# Reading a nanobody interface on an M67 family metallopeptidase

The surface this nanobody covers is a largely hydrophobic helical face with a few charges on it, bordered by loops and a short stretch of strand. It belongs to an M67 family metallopeptidase from a Chloroflexota bacterium, and the sequence shown may be just one domain of that protein.

Target sequence: MKLSNTQLAQLIAHARRDAPNETCGLIGGKDQRALKIYPLKNTHATPRVNFYADPLELLAAFRDIEANGWEHLAIYHSHCATEAYPSETDIARAYYPDAAHLIISLADPEQPRTRAFRISAGQVTEISVEVSAAQ

Starting nanobody: QVQLQESGGGLVQAGGSLRLSCAASGSISSILYVGWYRQAPGKQRELVAVILIGGTYEADSVKGRFTISRDNAKNTVYLQMDSLRPEDTAVYYCNALVARRFLRDYWGQGTQVTVSS

Folding the sequences together gives this model.
């Protein structure tokens, strides 16, 4: 999947702003290129180690993606203390098998890591993330 | 393709109950959410309730009276409508958003609910 430097900076900034709570959101786009980031409220009871996107905000984001004729490219969340790799919980809750799962790790706060995965039927496959200067 | 088949509408007295059903068929694993909307004469279509994989929402105007639920074995979403009021009279539409390559919006044909005083 393809991100601009500005989009990657937005994802990292969202993760840093919400730490030590996990952030979450959607990415809409076309032809594997991210076009809009949808930050969502994490309403999970234990948000430091889990995420649960607010249902009304999630619906509104899906509606906006549809209205633009885009794809649901990715769901994203942050790991504030662990590596950018899906946990057992992330795998069990992978409800969007056709979208990328993008994880932002702040385990090294000076060097955030962003990795993307496809998760289907408990199987995890890493996807390349291309970051470009072009908008 | 996803197909939506609605049932359960009709005429009911105020204070009564109805259960609307929305049966989904086809590429069901691609459905991101199923929702119920309603449209009264002369008014805009409004969201009543939605069920997503991650949770549910019911509109404030129906909270405590209407409950959205699903039966995964039957691939059917229900709207249980209790304590019905004349202002609940509307055409009720089932809606599904499906993720194939692009997001696609599917609507049922609507079912009339009429609540008499």
């Amino acid at each position: 999947m393809k991100l601009s430097n500005t989009q990657l900076a937005q994802l990292i900034a969202h993760a840093r702003r919400d730490a030590p709570n996990e952030t979450c959101g959607l990415i809409g786009g076309k032809d594997q290129r991210a076009l809009k980031i949808y930050p969502l409220k994490n309403t999970h009871a234990t948000p430091r180690v889990n995420f649960y996107a607010d249902p009304l905000e999630l619906l509104a984001a899906f509606r906006d993606i549809e209205a633009n004729g885009w794809e649901h490219l990715a769901i994203y969340h942050s790991h504030c203390a662990t590596e950018a790799y899906p946990s057992e919980t992330d795998i069990a809750r992978a409800y969007y098998p056709d979208a990328a799962h993008l994880i932002i790790s702040l385990a090294d706060p000076e060097q955030p890591r962003t990795r993307a995965f496809r998760i289907s039927a408990g199987q995890v496959t890493e996807i390349s993330v291309e970051v470009s200067a072009a908008q | 393709q996803v197909q939506l088949q609605e049932s359960g509408g009709g005429l009911v007295q105020a204070g009564g109950s109805l259960r609307l059903s929305c049966a989904a068929s086809g590429s069901i694993s691609s459905i991101l959410y199923v929702g119920w909307y309603r449209q009264a004469p002369g008014k805009q279509r409004e969201l009543v309730a939605v069920i997503l994989i991650g949770g549910t929402y019911e509109a404030d105007s129906v909270k405590g009276r209407f409950t959205i639920s699903r039966d995964n074995a039957k691939n059917t979403v229900y709207l249980q409508m209790d304590s019905l009021r004349p202002e609940d009279t509307a055409v009720y539409y089932c809606n599904a958003l499906v993720a194939r390559r692009f997001l696609r919006d599917y609507w049922g044909q609507g079912t009339q609910v009429t609540v008499s005083s």

Residues are numbered sequentially along each chain, not by an antibody scheme. Every structure and binding effect here is a computed estimate that only an experiment could confirm.

The target's helical face displays Pro55, Leu56, Leu58, Leu59, Phe62, Arg63, Ile65 and Glu66. Nearby lie its loop tyrosines Tyr52, Tyr95 and Tyr96, and a rim that includes Asp31, Trp70, Glu71 and His72. The nanobody lays CDR2 over the Pro55 end, CDR1 across the middle and CDR3 over the Glu66 end, with some framework contacts alongside. Each mutant is built on, and compared with, the current lead, meaning the best design so far.

## The helical face from Arg63 to Pro55

The binder bearing N95Y is predicted to underperform the current lead, here the starting design, by a wide margin. The binder's Asn95, in CDR3, hydrogen-bonds to the target's Arg63. With tyrosine there, the complex cannot be placed with any confidence, so there are no new contacts to read. Perhaps the large ring does not fit where a compact amide does.

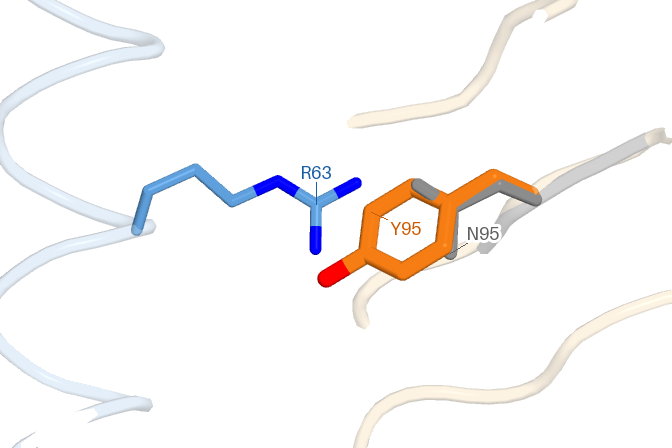
N95Y beside the target's Arg63, with the mutant laid onto the earlier pose and the old side chain in gray, the new one in orange and the target in blue. The close-ups each come from a single predicted structure, whose polar contacts are dashed; the discussion ignores those that don't recur across predictions.

With L52F, the modelled interface is likely far better than that of the current lead. In CDR2, the binder's Leu52 rests on the target's Pro55, Leu58 and Phe62, whereas phenylalanine rests on Pro55, Leu58 and Leu59. The binder's Tyr57 also picks up Pro55, while its Tyr33 gives up a hydrogen bond to Arg63. A broad, nonpolar ring plausibly covers this hydrophobic patch more fully than leucine can. This mutant becomes the current lead.

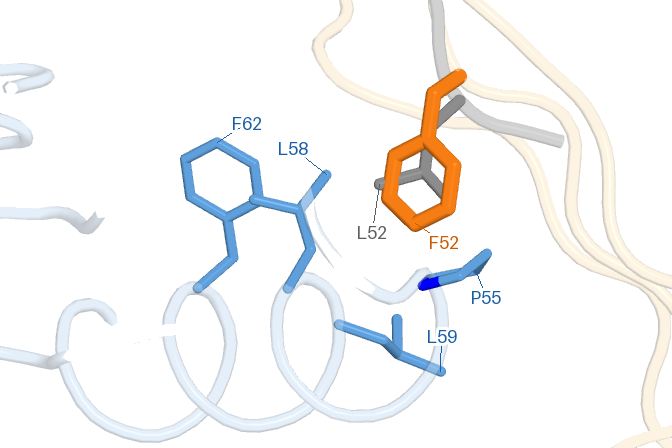
L52F among the target's Pro55, Leu58, Leu59 and Phe62.

Predicted affinity for the mutant combining F52R, R101F and L103K goes down steeply. In the lead, the binder's Phe52 covers the Pro55 patch, its Arg101 forms a salt bridge with the target's Asp31, and its Leu103 lies against Phe62, Ile65 and Glu66. The mutant yields no trustworthy pose. It puts charges at two hydrophobic contacts and removes one from an ion pair. Any of these could hurt, and their effects cannot be separated.

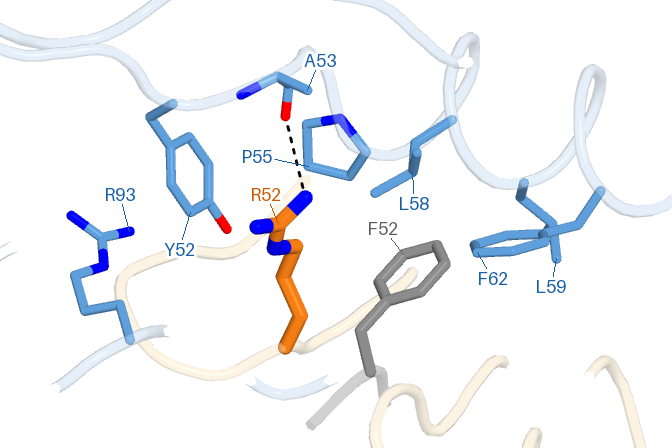
F52R with nearby target residues, including Tyr52, Pro55, Leu58, Leu59 and Phe62.

## The two ends of the helical face

Computationally, the binder carrying Y57H, A99R and L103I binds unfavorably compared with the current lead. Its His57 keeps tyrosine's contacts with the target's Pro55 and Leu56, and its Ile103 keeps leucine's three partners. Its Arg99, replacing an alanine with no stable contact, gains a salt bridge to the target's Asp98 and a hydrogen bond to the His72 backbone.

Elsewhere, the binder's Phe52 picks up the target's Tyr52, but both Phe52 and the framework's Leu47 leave the target's Leu59, and the binder's Leu97 leaves Glu66. The lost packing may outweigh the new polar contacts, though no single mutation can be blamed.

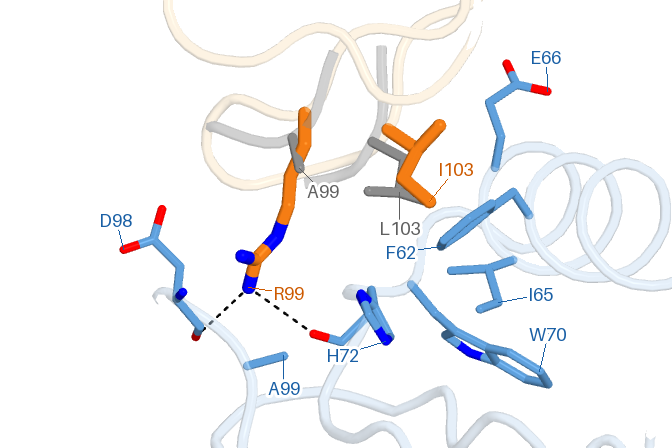
L103I and A99R with target residues including Phe62, Ile65, Glu66, His72 and Asp98.

The binder bearing Y57T is expected to fall far short of the current lead. Threonine at this CDR2 position still touches the target's Pro55 and Leu56, just as tyrosine does, so the contacts alone do not explain the drop. One possibility is that a short side chain buries much less of those residues than an aromatic ring.

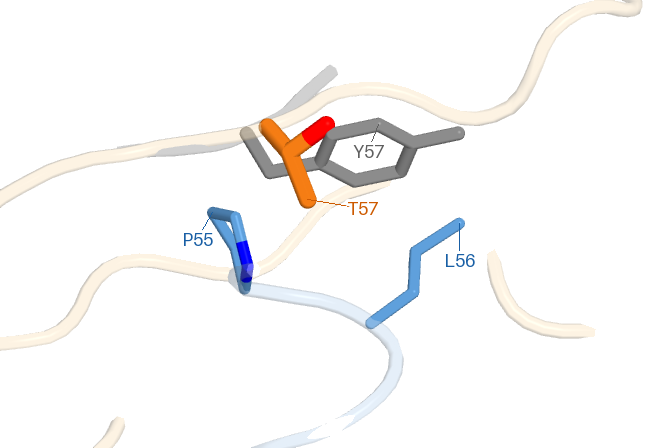
Y57T next to the target's Pro55 and Leu56.

For L103E, the computed interface is likely worse than that of the current lead. The binder's Leu103 nestles against the target's Phe62, Ile65 and Glu66, but glutamate holds no lasting contact. The salt bridge from the binder's Arg101 to Asp31 disappears too. A carboxylate is costly to bury among hydrophobic groups and would be repelled by Glu66, which may be why it fails to settle here.

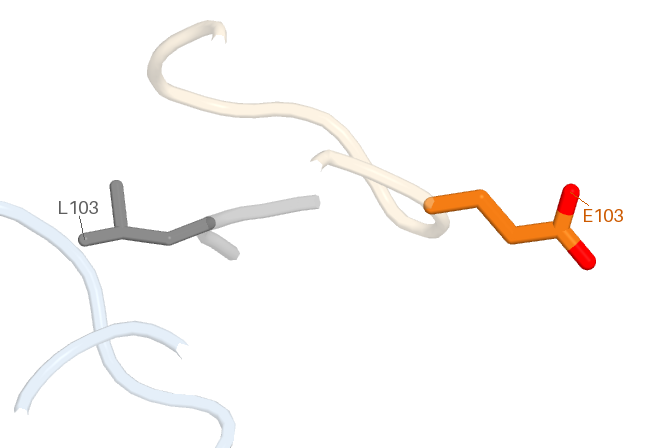
L103E, with the old binder laid onto the new pose and no target residue near enough to draw.

## Around Phe62 and the target's tyrosines

Predicted affinity for the Y33A mutant goes down sharply. In the lead, CDR1's Tyr33 lies across the target's Leu59 and Phe62. Alanine keeps neither contact, and the binder's Asp105 also stops packing against Glu66. Removing the ring probably leaves a gap over the middle of the hydrophobic face.

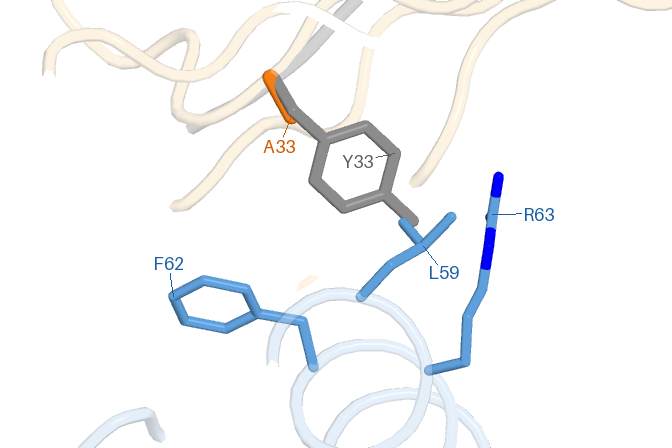
Y33A near the target's Leu59, Phe62 and Arg63.

In the calculation, the binder carrying F52Y binds very unfavorably compared with the current lead. The added hydroxyl comes with a hydrogen bond to the target's own Tyr52, but the ring's packing against Pro55, Leu58 and Leu59 is gone. The binder's Tyr33 gains Leu58, and its Asp105 loses its packing on Glu66. Satisfying the hydroxyl seems to draw the ring off its patch, a poor trade for one hydrogen bond.

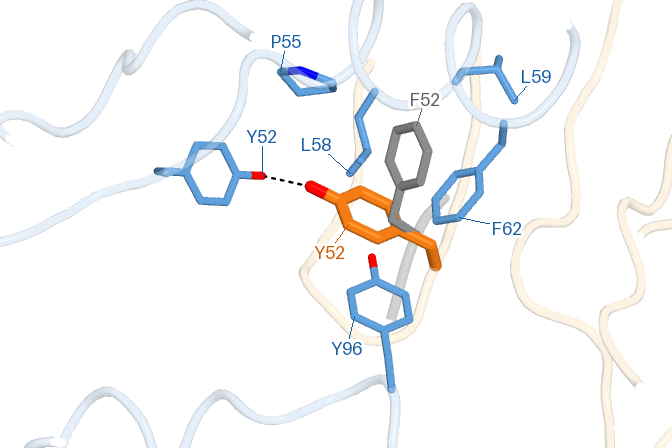
F52Y with target residues including Tyr52, Pro55, Leu58 and Leu59.

The binder bearing G54L is predicted to underperform the current lead. Gly54, in CDR2, only grazes the target's Tyr52 and Tyr95, while leucine packs against Tyr95. That added contact does not account for the decline. Glycine can adopt backbone angles that strain other residues, and this loop may depend on that freedom.

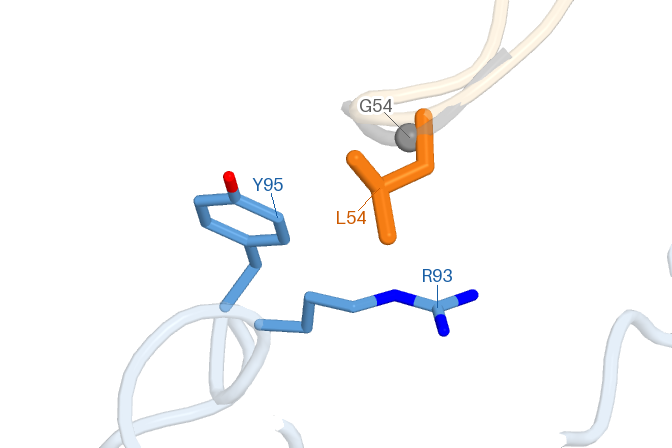
G54L beside the target's Arg93 and Tyr95.

With L32Y, the modelled interface is likely better than that of the current lead. CDR1's Leu32 touches the target's Phe62 and Tyr96. Tyrosine keeps both and extends to His72, packing against it and forming a hydrogen bond. The binder's Leu103 gains contact with His72 as well. Here a hydroxyl appears to find a partner without costing the existing packing. The mutation joins L52F in the current lead.

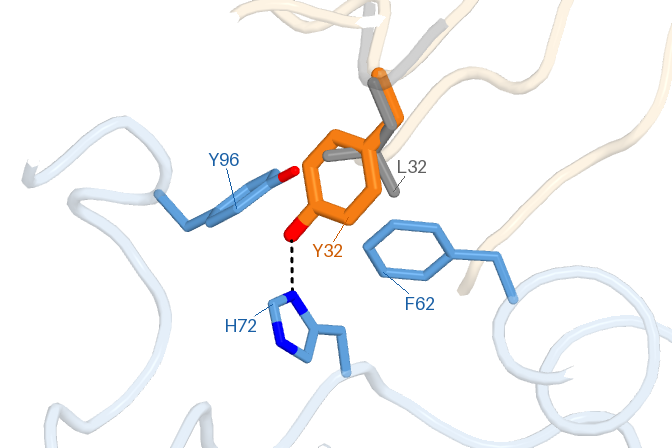
L32Y among the target's Phe62, His72 and Tyr96.

Predicted affinity for F52Y, now made alongside Tyr32, goes down a long way. The new tyrosine again hydrogen-bonds to the target's Tyr52, and this time it stays against Pro55 and Leu58. It still loses Leu59, and the binder's Tyr33 loses Phe62. Across both backgrounds, the hydroxyl seems to disturb packing that plain phenylalanine allows.

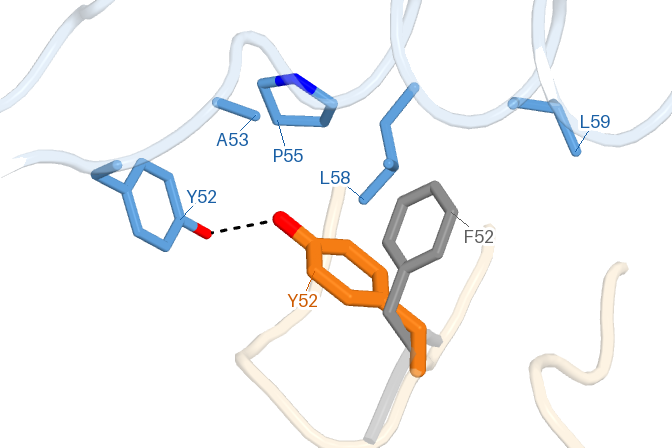
F52Y with the target's Tyr52, Ala53, Pro55, Leu58 and Leu59.

## CDR3 and the rim around Glu66

Computationally, the binder carrying R101K, F102R and R104Y binds favorably compared with the current lead. The binder's Arg101 forms salt bridges with the target's Asp31 and Glu71. Lysine keeps the first and only packs against Glu71. The binder's Phe102 lies on Lys30, Gly69, Trp70 and Glu71, whereas arginine keeps just Gly69 and hydrogen-bonds to the Glu66 backbone. Position 104 only brushes Glu66 before and after.

The binder's Leu103 also gains a backbone-to-backbone hydrogen bond with the target's Trp70, so the loop may be seated better along the rim. The credit belongs to the three mutations as a group, and all are carried into the current lead.

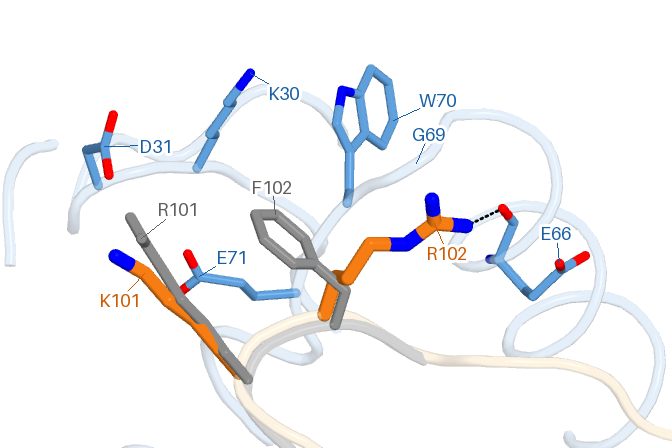
F102R and R101K with target residues including Asp31, Glu66, Gly69, Trp70 and Glu71.

The binder bearing D105E is predicted to perform much like the current lead. Its Asp105 packs against the target's Glu66, close to a like charge. The longer glutamate shares that drawback but adds a salt bridge to Arg63 and a backbone hydrogen bond with Glu66, and the binder's Arg102 picks up Glu71. Meanwhile, the binder's Asn95 loses its hydrogen bond to Arg63. The gains and the loss may roughly cancel, and the lead keeps aspartate.

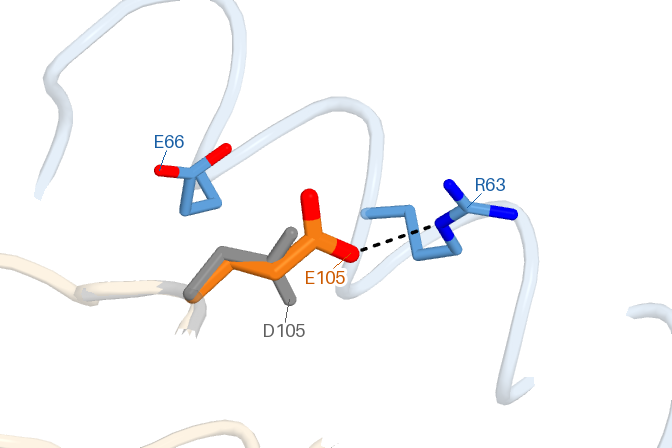
D105E beside the target's Arg63 and Glu66.

For Y32F, G54E and L103V together, the computed interface is likely far worse than that of the current lead. The binder's Phe32 keeps only the target's Tyr96, losing Phe62 and His72. Its Glu54 goes well beyond glycine's light touch, forming a salt bridge with Arg93 and both packing on and hydrogen-bonding to the target's Tyr95. Its Val103 keeps Ile65 and Glu66 and gains Phe62, but loses His72 and the backbone bond to Trp70.

The core packing shifts too. The binder's Tyr33, Leu97 and Ala99 gain Leu58, Leu59 and Phe62 respectively, while its Leu47 leaves Leu59 and its Phe52 leaves both Leu58 and Leu59. The new polar contacts apparently cannot pay for these losses, though each mutation's share is unknown.

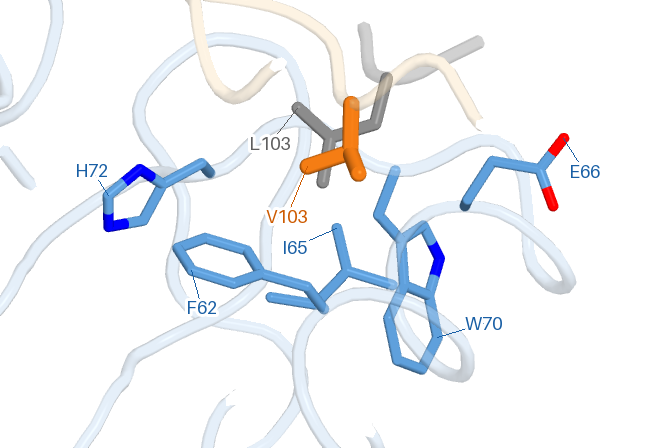
L103V with the target's Phe62, Ile65, Glu66, Trp70 and His72.

Predicted affinity for the Y104H mutant stays about the same. Like tyrosine, histidine hardly meets the target's Glu66. The binder's Leu103 gains Phe62, while its Arg102 loses the hydrogen bond to the Glu66 backbone. Position 104 seems to contribute little directly, and the lead keeps tyrosine.

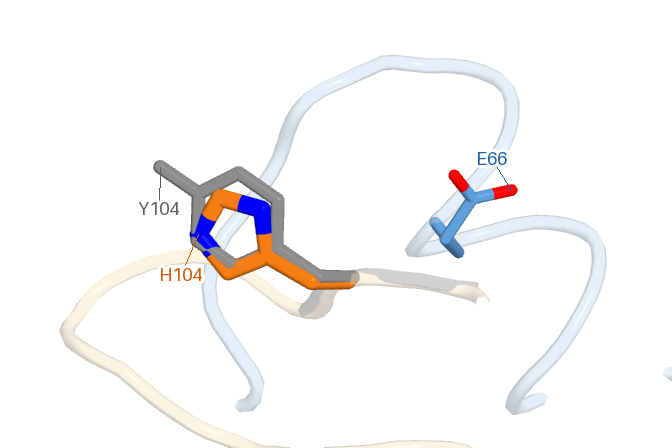
Y104H near the target's Glu66.

## The interface as a whole

The best design overall carries L32Y, L52F, R101K, F102R and R104Y. It is predicted to bind far better than the starting nanobody, and its interface is modelled with confidence.

Final nanobody: QVQLQESGGGLVQAGGSLRLSCAASGSISSIYYVGWYRQAPGKQRELVAVIFIGGTYEADSVKGRFTISRDNAKNTVYLQMDSLRPEDTAVYYCNALVARKRLYDYWGQGTQVTVSS

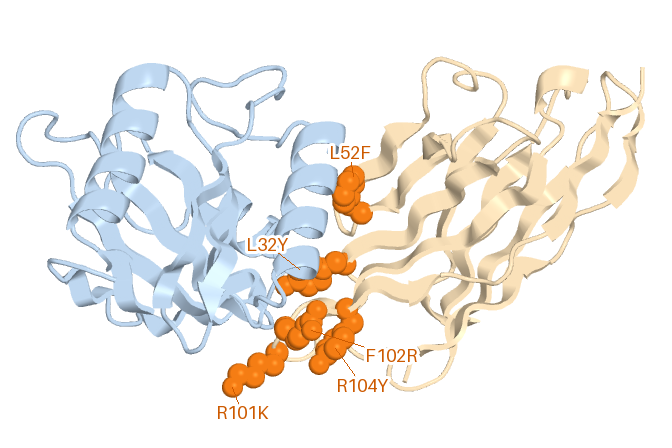
The whole final complex, with the target in pale blue, the binder in pale orange and the side chains that differ from the start as orange spheres.

The predictions favor broad aromatic cover of the target's helical face. On the binder, that means phenylalanine at 52 over Pro55, Leu58 and Leu59, tyrosine at 33 over Leu59 and Phe62, and tyrosine at 57 over Pro55 and Leu56. Tyrosine at 32 links the target's Phe62 and Tyr96 to His72, and leucine at 103 suits the Ile65 end.

Around that core, they favor keeping the binder's Gly54 and a compact polar residue such as Asn95 facing the target's Arg63. The binder's Lys101, Arg102 and Tyr104 are supported as a set along the rim, although 104 also accepts histidine, and 105 accepts either acidic residue.

They argue against a hydroxyl on the binder's ring at 52, small side chains at 33 or 57, a bulky ring at 95, leucine at 54 and a negative charge at 103. Above all, a new hydrogen bond or salt bridge is not predicted to help in any mutant that also loses the packing of binder residue 52 against the target's Leu59.